Antibody mutations against a Streptomyces acyl carrier protein

The target is an acyl carrier protein from Streptomyces, possibly a single domain of it.

Target sequence: MDNTYERLVDILTDKFEIPAAHIDPQATLGELELDSLSAVELFVTLQDHYDVELDDSYASPDTSLETLASLVGTQLAAVRADRQ

Starting antibody Fv, numbered sequentially along each chain: VH: QVQLQQSDAELVKPGASVKISCKASGYTSTDFLIHWAKQKPEQGLEWIGYIDTFEDSTKYNEKFKGKATLTADKSSSTAYMQLNSLTSEDSAVYFCKRGLFGHWGQGTTLTVSS VL: DIQMTQSPASLSVSVGETVTITCRASENINNWLAWYQQKQGKSPQLLVYAASILADGVPSRFSGSGSGTQYSLKINSLQSEDFGSYYCQHLYYSPYTFGGGTRLEIK

The predicted pose of the binder on its target:
């Protein structure tokens, strides 16, 4: 897993108090029992941390953690390329 | 300004197929997740399914498997829904919607007339 | 499948009144619920998502609440532009079913 995934795991365990035993790349937001407000807060937290915009279409119970980390990574790469 | 633009109304004969398009514009991401819904006159809304271009996956309401086929073209930011073996029960307005919390297209009226 | 039971089916009220529309889910949907407004001949428009968060541009007279299986949309001080149809939709596990709708009419 890339650095983005590791950060996502930290946020889930620290801010959202998800037991680390329940976290793996294939787990979805719904399987982690995040409610819709928590999913929105997670997206806001990630956007603030990385200073990127994330498409809220993916704030969905079906979204896996590896997909979310990949979405962040894709947006972060795009922002950095634009600034160069 | 984000926008979903759907293709024009269709009048078709029973047994035919139709392909309805939904073009996304004004979004920063080239990937999209598009939901589709059906609304018959004086009836409620039914969720048909979604297509996710980031995961290259689709999900269907079981009721519409075999009836609807969802595809997409990322280069044109366009999602498509093909409806097969049309009957009068397929006459409805069909909507696309981006994501779970997103905006709706304007709707495409399908009339299947014998 | 998760079933959404929306009530009332229709309601006649006057401008300035307060209205509450309810949706009951057949199982816990963990606030994965949206409310839409649909004017006749138009597409639905998002009012509320995550059960309680107002979409951008939605007037503060609209509010969503609830948890578990019971959810409500409240419209304070109805305006003439608020008449139309309202739908809830759960966004938890597919299929993402809608409530049967509520037609809000001028008394």
């Amino acid at each position: 897993m890339d650095n983005t995934y590791e950060r996502l795991v930290d946020i889930l365990t620290d801010k959202f108090e998800i037991p680390a035993a329940h976290i793996d790349p294939q787990a979805t937001l719904g399987e982690l029992e995040l409610d819709s407000l928590s999913a929105v807060e997670l997206f806001v937290t990630l956007q603030d941390h990385y200073d990127v915009e994330l498409d809220d279409s993916y704030a969905s119970p079906d979204t896996s953690l590896e997909t979310l980390a990949s979405l962040v990574g894709t947006q972060l790469a795009a922002v950095r390329a634009d600034r160069q | 300004q984000v926008q979903l633009q759907q293709s024009d109304a269709e009048l078709v004969k029973p047994g035919a197929s139709v392909k309805i398009s939904c073009k996304a514009s004004g979004y920063t991401s080239t990937d999209f997740l598009i939901h589709w819904a059906k609304q018959k006159p004086e009836q409620g809304l039914e969720w048909i399914g979604y297509i996710d271009t980031f995961e290259d996956s689709t999900k269907y309401n079981e009721k519409f498997k075999g009836k609807a086929t969802l595809t997409a073209d990322k280069s044109s930011s366009t999602a498509y829904m093909q409806l097969n073996s049309l009957t009068s029960e397929d006459s409805a307005v069909y909507f696309c919607k981006r994501g779970l919390f997103g905006h709706w297209g304007q709707g495409t009226t399908l009339t299947v007339s014998s | 499948d998760i079933q959404m039971t929306q009530s009332p089916a229709s309601l006649s009220v006057s401008v300035g009144e307060t209205v509450t529309i309810t949706c009951r889910a057949s199982e816990n949907i963990n606030n994965w619920l949206a409310w839409y407004q649909q004017k006749q001949g138009k597409s639905p428009q998002l009012l509320v998502y995550a059960a309680s968060i107002l979409a951008d541009g939605v007037p503060s007279r609209f509010s969503g609440s609830g948890s578990g299986t019971q959810y409500s949309l409240k419209i304070n001080s109805l305006q003439s532009e608020d008449f139309g149809s309202y739908y809830c939709q759960h966004l938890y596990y597919s299929p993402y079913t809608f409530g049967g709708g509520t037609r809000l009419e001028i008394k």

All structures and binding outcomes here are computed predictions, with no measured affinity behind them.

What happens with VH p.Leu100Asn, in CDR-H3?

Prediction: The candidate comes out ahead of the starting design. Leu100 rests against target Ser60, whereas Asn100 hydrogen-bonds to the backbone of target Ser57. A small amide probably suits this polar loop better than a hydrocarbon side chain. The candidate becomes the reference, the best design so far, on which further mutations are made.

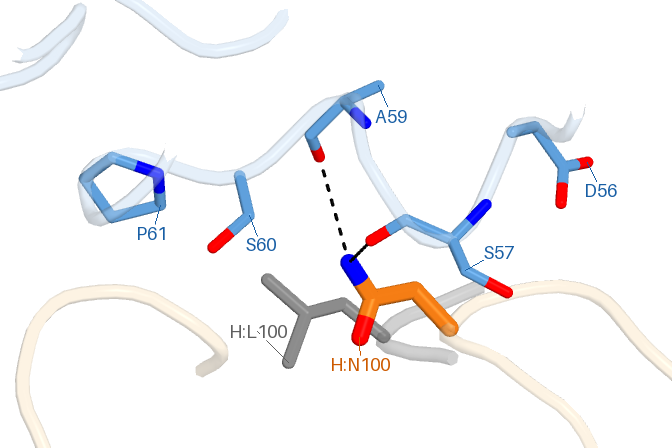
VH p.Leu100Asn beside target Asp56, Ser57 and Ala59 to Pro61, with the old side chain gray, the new one orange and the target blue. Only one of the repeated predictions is pictured each time, with dashes for its possible hydrogen bonds; some don't hold up in repeat predictions, and the text doesn't count them.

How does VH p.Phe54Arg / VL p.Tyr92Glu fare?

Prediction: The modelled interaction gets weaker, so the reference stays. In CDR-H2, Phe54 covers target Tyr58, Thr67, Ser70 and Leu71, but arginine retains only Thr67, and neighbouring VH Glu55 loses its hold on that threonine. In CDR-L3, Tyr92 lies against target Pro61, which glutamate merely grazes. VH Phe32 gains a backbone-mediated hydrogen bond to target Tyr58. Both mutations trade aromatic packing for charge, and either could be responsible.

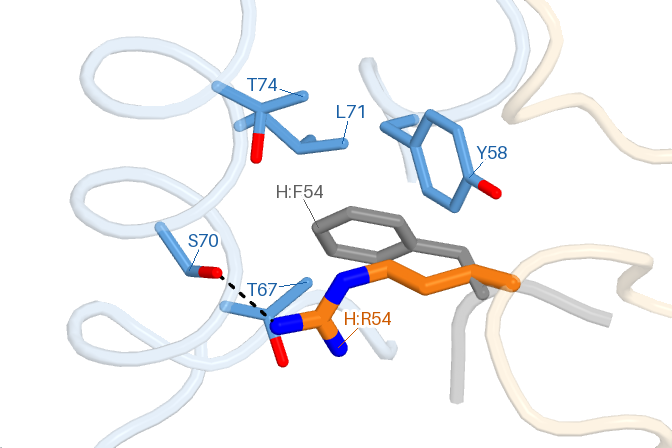
VH p.Phe54Arg with target Tyr58, Thr67, Ser70, Leu71 and Thr74.

What does the framework mutation VL p.Tyr49Arg do?

Prediction: Binding is far less likely, by the model, and the mutation is set aside. Tyr49 sits against Val40 on a target helix. With arginine, the antibody cannot be placed reliably, so there are no new contacts to explain the drop.

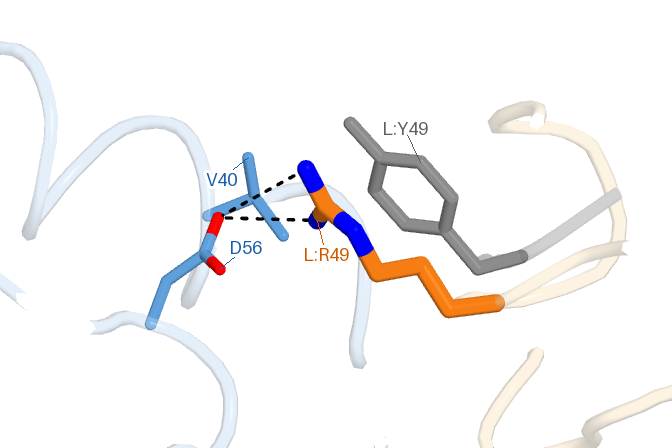
VL p.Tyr49Arg with target Val40 and Asp56.

What follows from VH p.Phe101Tyr, in CDR-H3?

Prediction: The candidate falls far behind in the prediction and is dropped. Phe101 only brushes target Asp56 and Ala59, yet adding a hydroxyl leaves the model without a dependable complex. Such light contacts do not account for the loss.

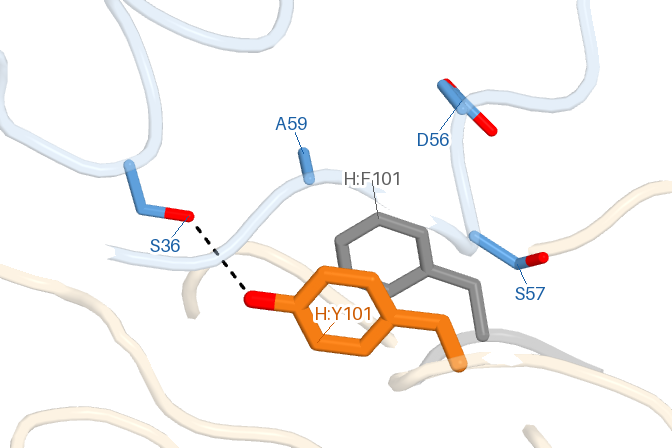
VH p.Phe101Tyr with target Ser36, Asp56, Ser57 and Ala59.

How does VH p.Asn100Ser / VL p.Trp32Thr compare with the reference?

Prediction: Predicted affinity decreases sharply, no convincing binding arrangement emerges, and neither mutation is kept. Trp32, in CDR-L1, hydrogen-bonds to the backbone of target Leu34 and spans two stretches of the target: Asp35, Ser36 and Ala39, and Ala59 to Pro61. Threonine is probably too small to bridge them. However, the asparagine that bonds to target Ser57 is replaced too, so the effects cannot be separated.

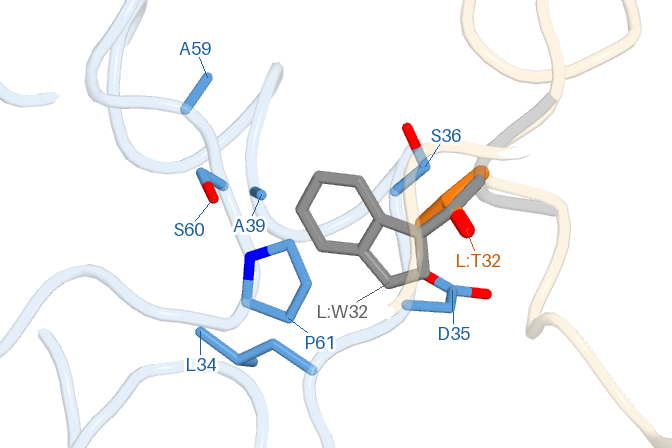
VL p.Trp32Thr, laid onto the earlier design's pose, with target Leu34 to Ser36, Ala39 and Ala59 to Pro61.

What is the effect of VH p.Gly99Ser, in CDR-H3?

Prediction: It is predicted to weaken binding and is not kept. Glycine hardly meets target Ser57, while serine packs against it and adds a hydrogen bond involving backbone. Elsewhere, VL Ile53 loses contact with target Val40. The loop may depend on glycine's conformational freedom, and a local gain evidently need not improve the whole interface.

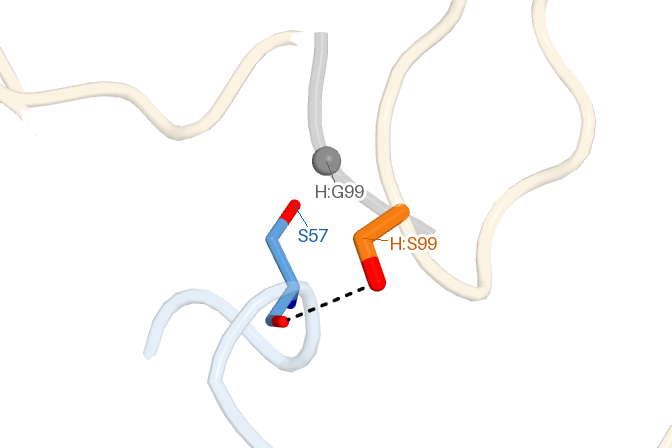
VH p.Gly99Ser with target Ser57.

Where does VH p.Leu33Pro, in CDR-H1, leave the design?

Prediction: The modelled interaction gets much weaker, and the reference stands. Leu33 lies against target Tyr58, but the proline candidate has no trustworthy bound position. Proline restricts the backbone and removes its amide hydrogen, though whether that matters here is unclear.

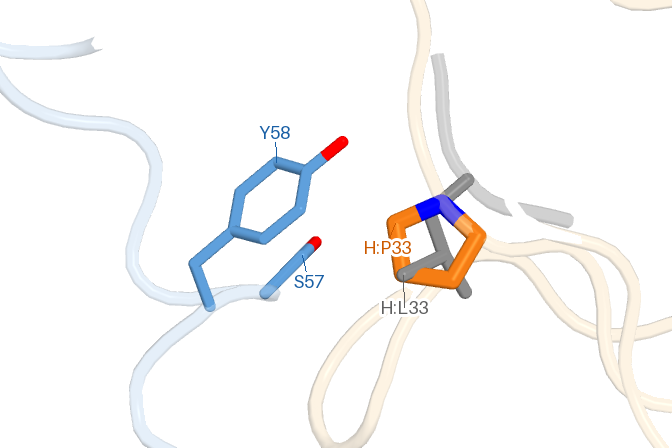
VH p.Leu33Pro with target Ser57 and Tyr58.

What comes of VL p.Tyr93Gly, in CDR-L3?

Prediction: The candidate comes out behind in the prediction and is discarded. Tyr93 skims target Gly30, Glu31 and Asp62, and glycine keeps only a faint contact with Asp62. VH Gly99 gains a backbone hydrogen bond to target Ser57, but VH Lys59 loses its salt bridge to target Asp62 and VL Tyr92 leaves target Pro61. The tyrosine may therefore help hold its neighbours in place.

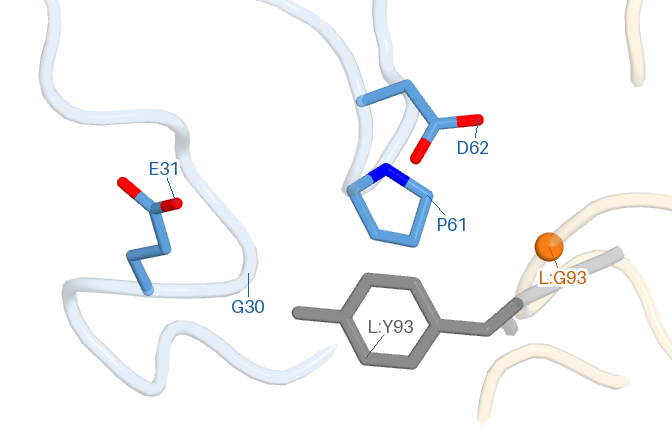
VL p.Tyr93Gly with target Gly30, Glu31, Pro61 and Asp62.

And what about VL p.Asn31Gly, in CDR-L1?

Prediction: Predicted affinity increases, making this the new reference. Asn31 lightly touches target Asp35 and Ser36, and glycine just reaches Ser36. No new contact explains the gain. Possibly the loop settles more easily against the start of the target helix without a side chain here.

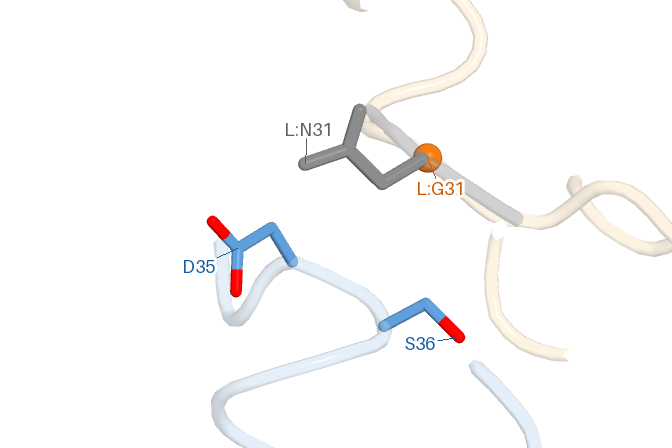
VL p.Asn31Gly with target Asp35 and Ser36.

What does VL p.Tyr49Arg / p.Leu91Tyr bring?

Prediction: This candidate is far more likely to bind, by the model, and takes over as the reference. Position 49 exchanges packing on target Val40 for a salt bridge to target Asp56, a natural match of opposite charges. In CDR-L3, Leu91 grazes target Pro61, and tyrosine extends that light contact to Ala59 and Ser60. VH Asn100 gains hydrogen bonds to the backbone of target Ser57 and Tyr58, although the VH Lys59 salt bridge and the VL Ile53 contact with target Val40 disappear.

Arg49 alone fares very poorly in the earlier prediction, so its value appears to depend on its surroundings, which now include VL Tyr91 and Gly31. Neither mutation can claim the gain alone.

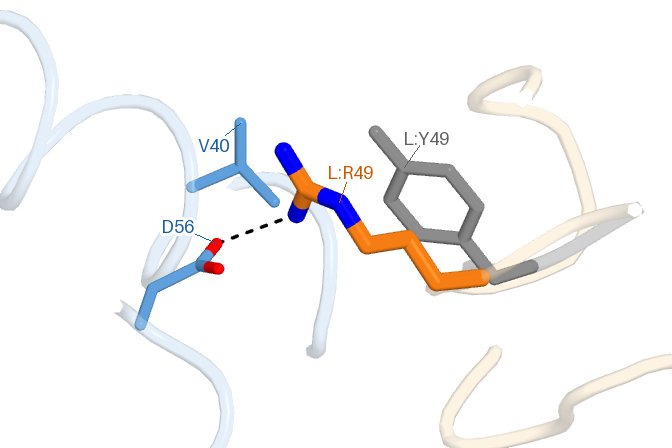
VL p.Tyr49Arg with target Val40 and Asp56.

How does the model respond to VL p.Trp32Arg?

Prediction: Predicted affinity drops steeply, and Trp32 stays. Its ring lies across target Asp35, Ser36, Ala39, Ser60 and Pro61, whereas arginine yields no reliable complex. This time the tryptophan is replaced on its own, which suggests that the site needs a broad, flat ring more than a positive charge, despite the nearby aspartate.

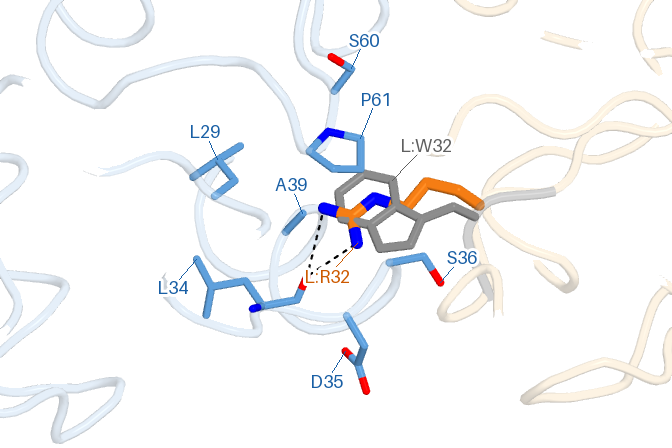
VL p.Trp32Arg with target Leu29, Leu34 to Ser36, Ala39, Ser60 and Pro61.

What is the outcome of VH p.Asp52Gly / VL p.Ser52Thr / VL p.Tyr91Ser?

Prediction: The combination is predicted to weaken binding greatly, and none of it is kept. In CDR-H2, Asp52 has no stable target contact and glycine just touches target Tyr58. In CDR-L2, serine and threonine both brush target Leu37. Ser91 keeps only the light contact with target Pro61, giving up Ala59 and Ser60.

VH Tyr50 and Thr53 gain hydrogen bonds to target Asp62 and Tyr58, respectively, but VH Asn100 loses its bonds to the target backbone. That fits a supporting role for Tyr91, although the other mutations could also be the cause.

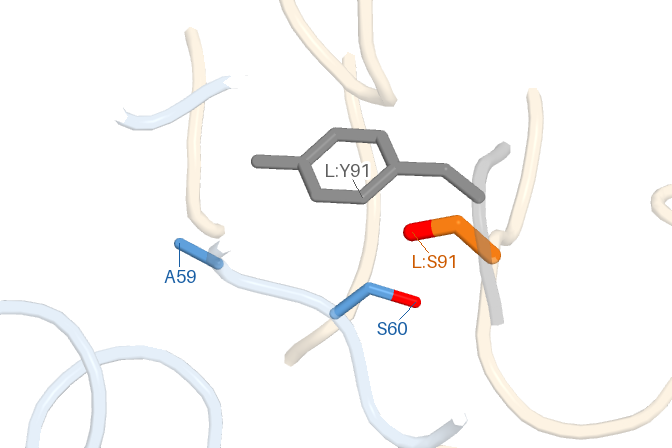
VL p.Tyr91Ser with target Ala59 and Ser60.

What changes with VH p.Phe101Leu?

Prediction: The candidate lands far behind in the prediction, so phenylalanine remains. In this reference, Phe101 packs against target Asp56 and Ser57. Leucine keeps Ser57, adding a hydrogen bond between the backbones, but loses Asp56. VL Tyr93 also leaves target Asp62, while VL Trp32 and Ile53 regain contacts with target Leu34 and Val40. A flat ring may fit this part of the loop better than a branched side chain.

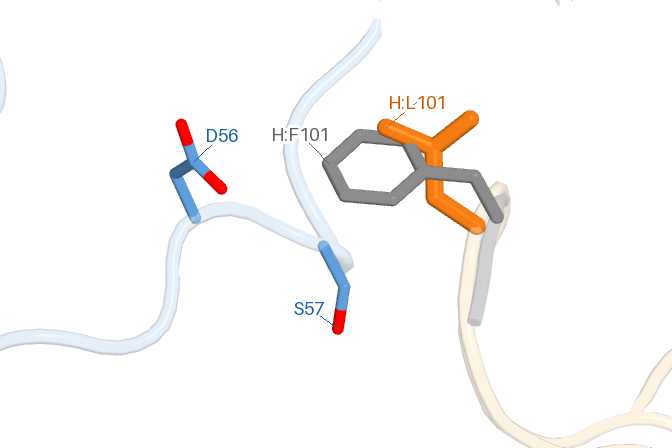
VH p.Phe101Leu with target Asp56 and Ser57.

How does VH p.Phe54Trp / p.Phe101Lys turn out?

Prediction: By the model, binding becomes much less likely, and the reference is unchanged. Trp54 keeps target Tyr58 and Leu71 and trades Thr67 for Ser70 and Thr74. Lys101 forms a salt bridge to target Asp56 but no longer packs on Ser57. New polar contacts appear at target Asp62 and Leu34, yet VH Asn100 loses its hydrogen bonds to the target backbone. Losing the ring at 101 is a plausible cause, given the leucine result, but Trp54 is not tested separately.

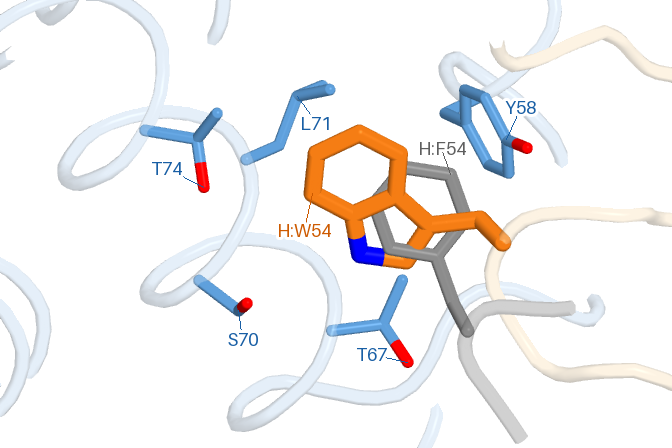
VH p.Phe54Trp with target Tyr58, Thr67, Ser70, Leu71 and Thr74.

What does VH p.Leu33Ser do to the interface?

Prediction: Predicted affinity is about the same, and the reference keeps leucine. Serine still packs against target Tyr58, and VL Ile53 regains target Val40. A large hydrophobic side chain seems unnecessary at position 33.

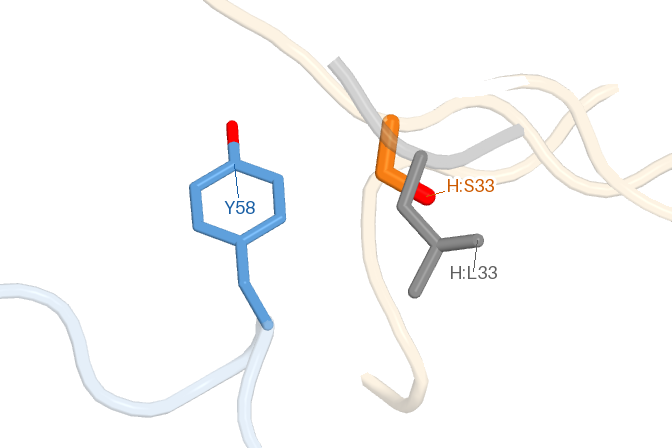
VH p.Leu33Ser with target Tyr58.

How does VH p.Phe101Tyr fare on the present reference?

Prediction: The candidate comes out roughly level in the prediction and is not adopted. Tyrosine preserves the packing on target Asp56 and Ser57 and adds a hydrogen bond to Asp56, while VL Ile53 again meets target Val40. The new bond may only repay the cost of taking polar groups out of water. The large predicted loss from this mutation earlier shows how much the rest of the design matters.

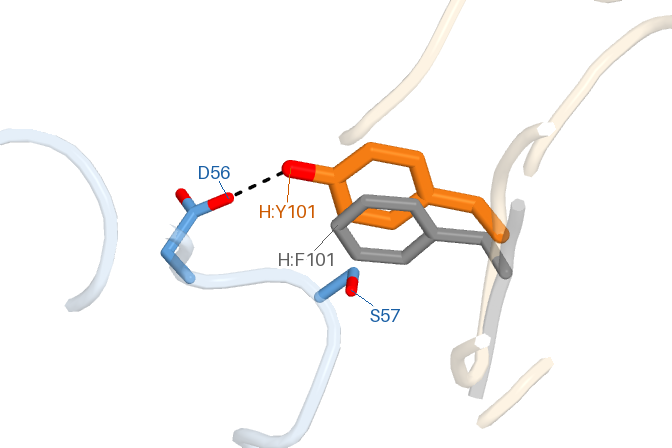
VH p.Phe101Tyr with target Asp56 and Ser57.

What results from VH p.Asp31Val / VH p.Leu33Pro / VL p.Tyr92Ser?

Prediction: The modelled interaction gets stronger, and this becomes the reference. Neither aspartate nor valine at VH 31, in CDR-H1, makes a lasting target contact. Pro33 keeps the packing on target Tyr58, now joined by VH Phe32. Ser92 replaces tyrosine's packing on target Pro61 with light contacts to Ser60 and Pro61.

Removing a negative charge near an acidic target could help, as could reshaping CDR-H1, but no mutation is isolated. Proline, strongly disfavoured alone on an earlier reference, is accommodated in this setting.

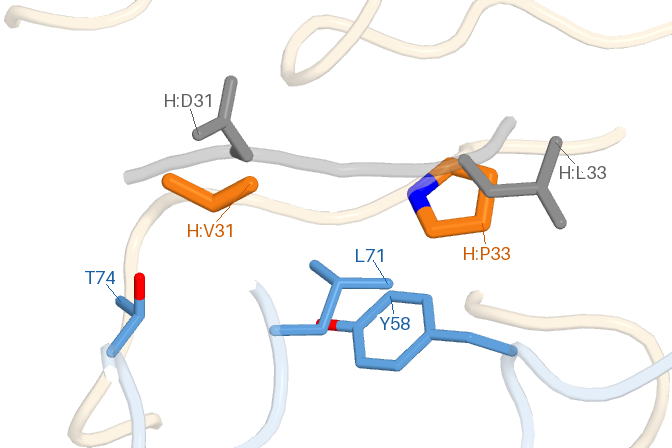
VH p.Leu33Pro / p.Asp31Val with target Tyr58, Leu71 and Thr74.

This last candidate is the best overall, far ahead of the start in the prediction and with a confidently modelled interface. It carries VH p.Asp31Val / p.Leu33Pro / p.Leu100Asn and VL p.Asn31Gly / p.Tyr49Arg / p.Leu91Tyr / p.Tyr92Ser.

Final sequence: VH: QVQLQQSDAELVKPGASVKISCKASGYTSTVFPIHWAKQKPEQGLEWIGYIDTFEDSTKYNEKFKGKATLTADKSSSTAYMQLNSLTSEDSAVYFCKRGNFGHWGQGTTLTVSS VL: DIQMTQSPASLSVSVGETVTITCRASENINGWLAWYQQKQGKSPQLLVRAASILADGVPSRFSGSGSGTQYSLKINSLQSEDFGSYYCQHYSYSPYTFGGGTRLEIK

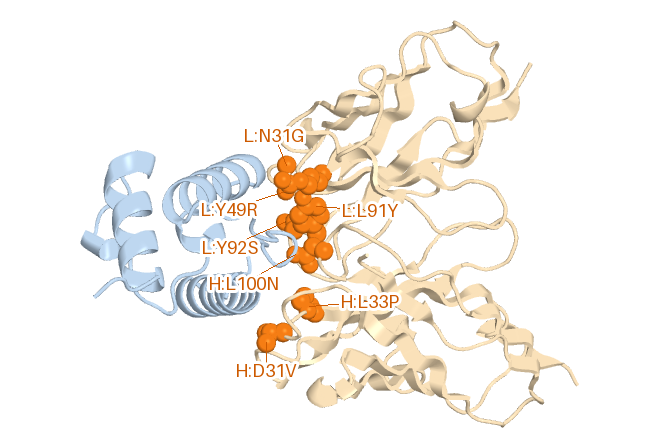
The final complex, with the target pale blue, the antibody pale orange and the side chains that differ from the start as orange spheres.

The predictions favor a binder that grips the target's loop from Asp55 to Asp62. VH Asn100 supplies a small polar side chain for the backbone of target Ser57 to Ala59, and VH 101 an aromatic ring against Asp56 and Ser57. VH Arg98 and VL Arg49 pair with target Asp55 and Asp56, respectively, though Arg49 is favored only in a design that also has VL Tyr91 and Gly31.

On one side, the favored design lays VL Trp32 between that loop and the helix beginning at target Ser36, with glycine at VL 31 and tyrosine at VL 93 beside target Pro61 and Asp62. On the other, VH Phe54 covers target Thr67, Ser70 and Leu71, VH Glu55 hydrogen-bonds to Thr67, and VH Phe32 and Pro33 meet Tyr58.

The predictions argue against giving up the rings at VL 32, VL 93 and VH 101, replacing VH Gly99 with serine, or adding salt bridges at the expense of Asn100's hydrogen bonds. They also favor judging each mutation in its current surroundings, since the same change can fare very differently once other positions have changed.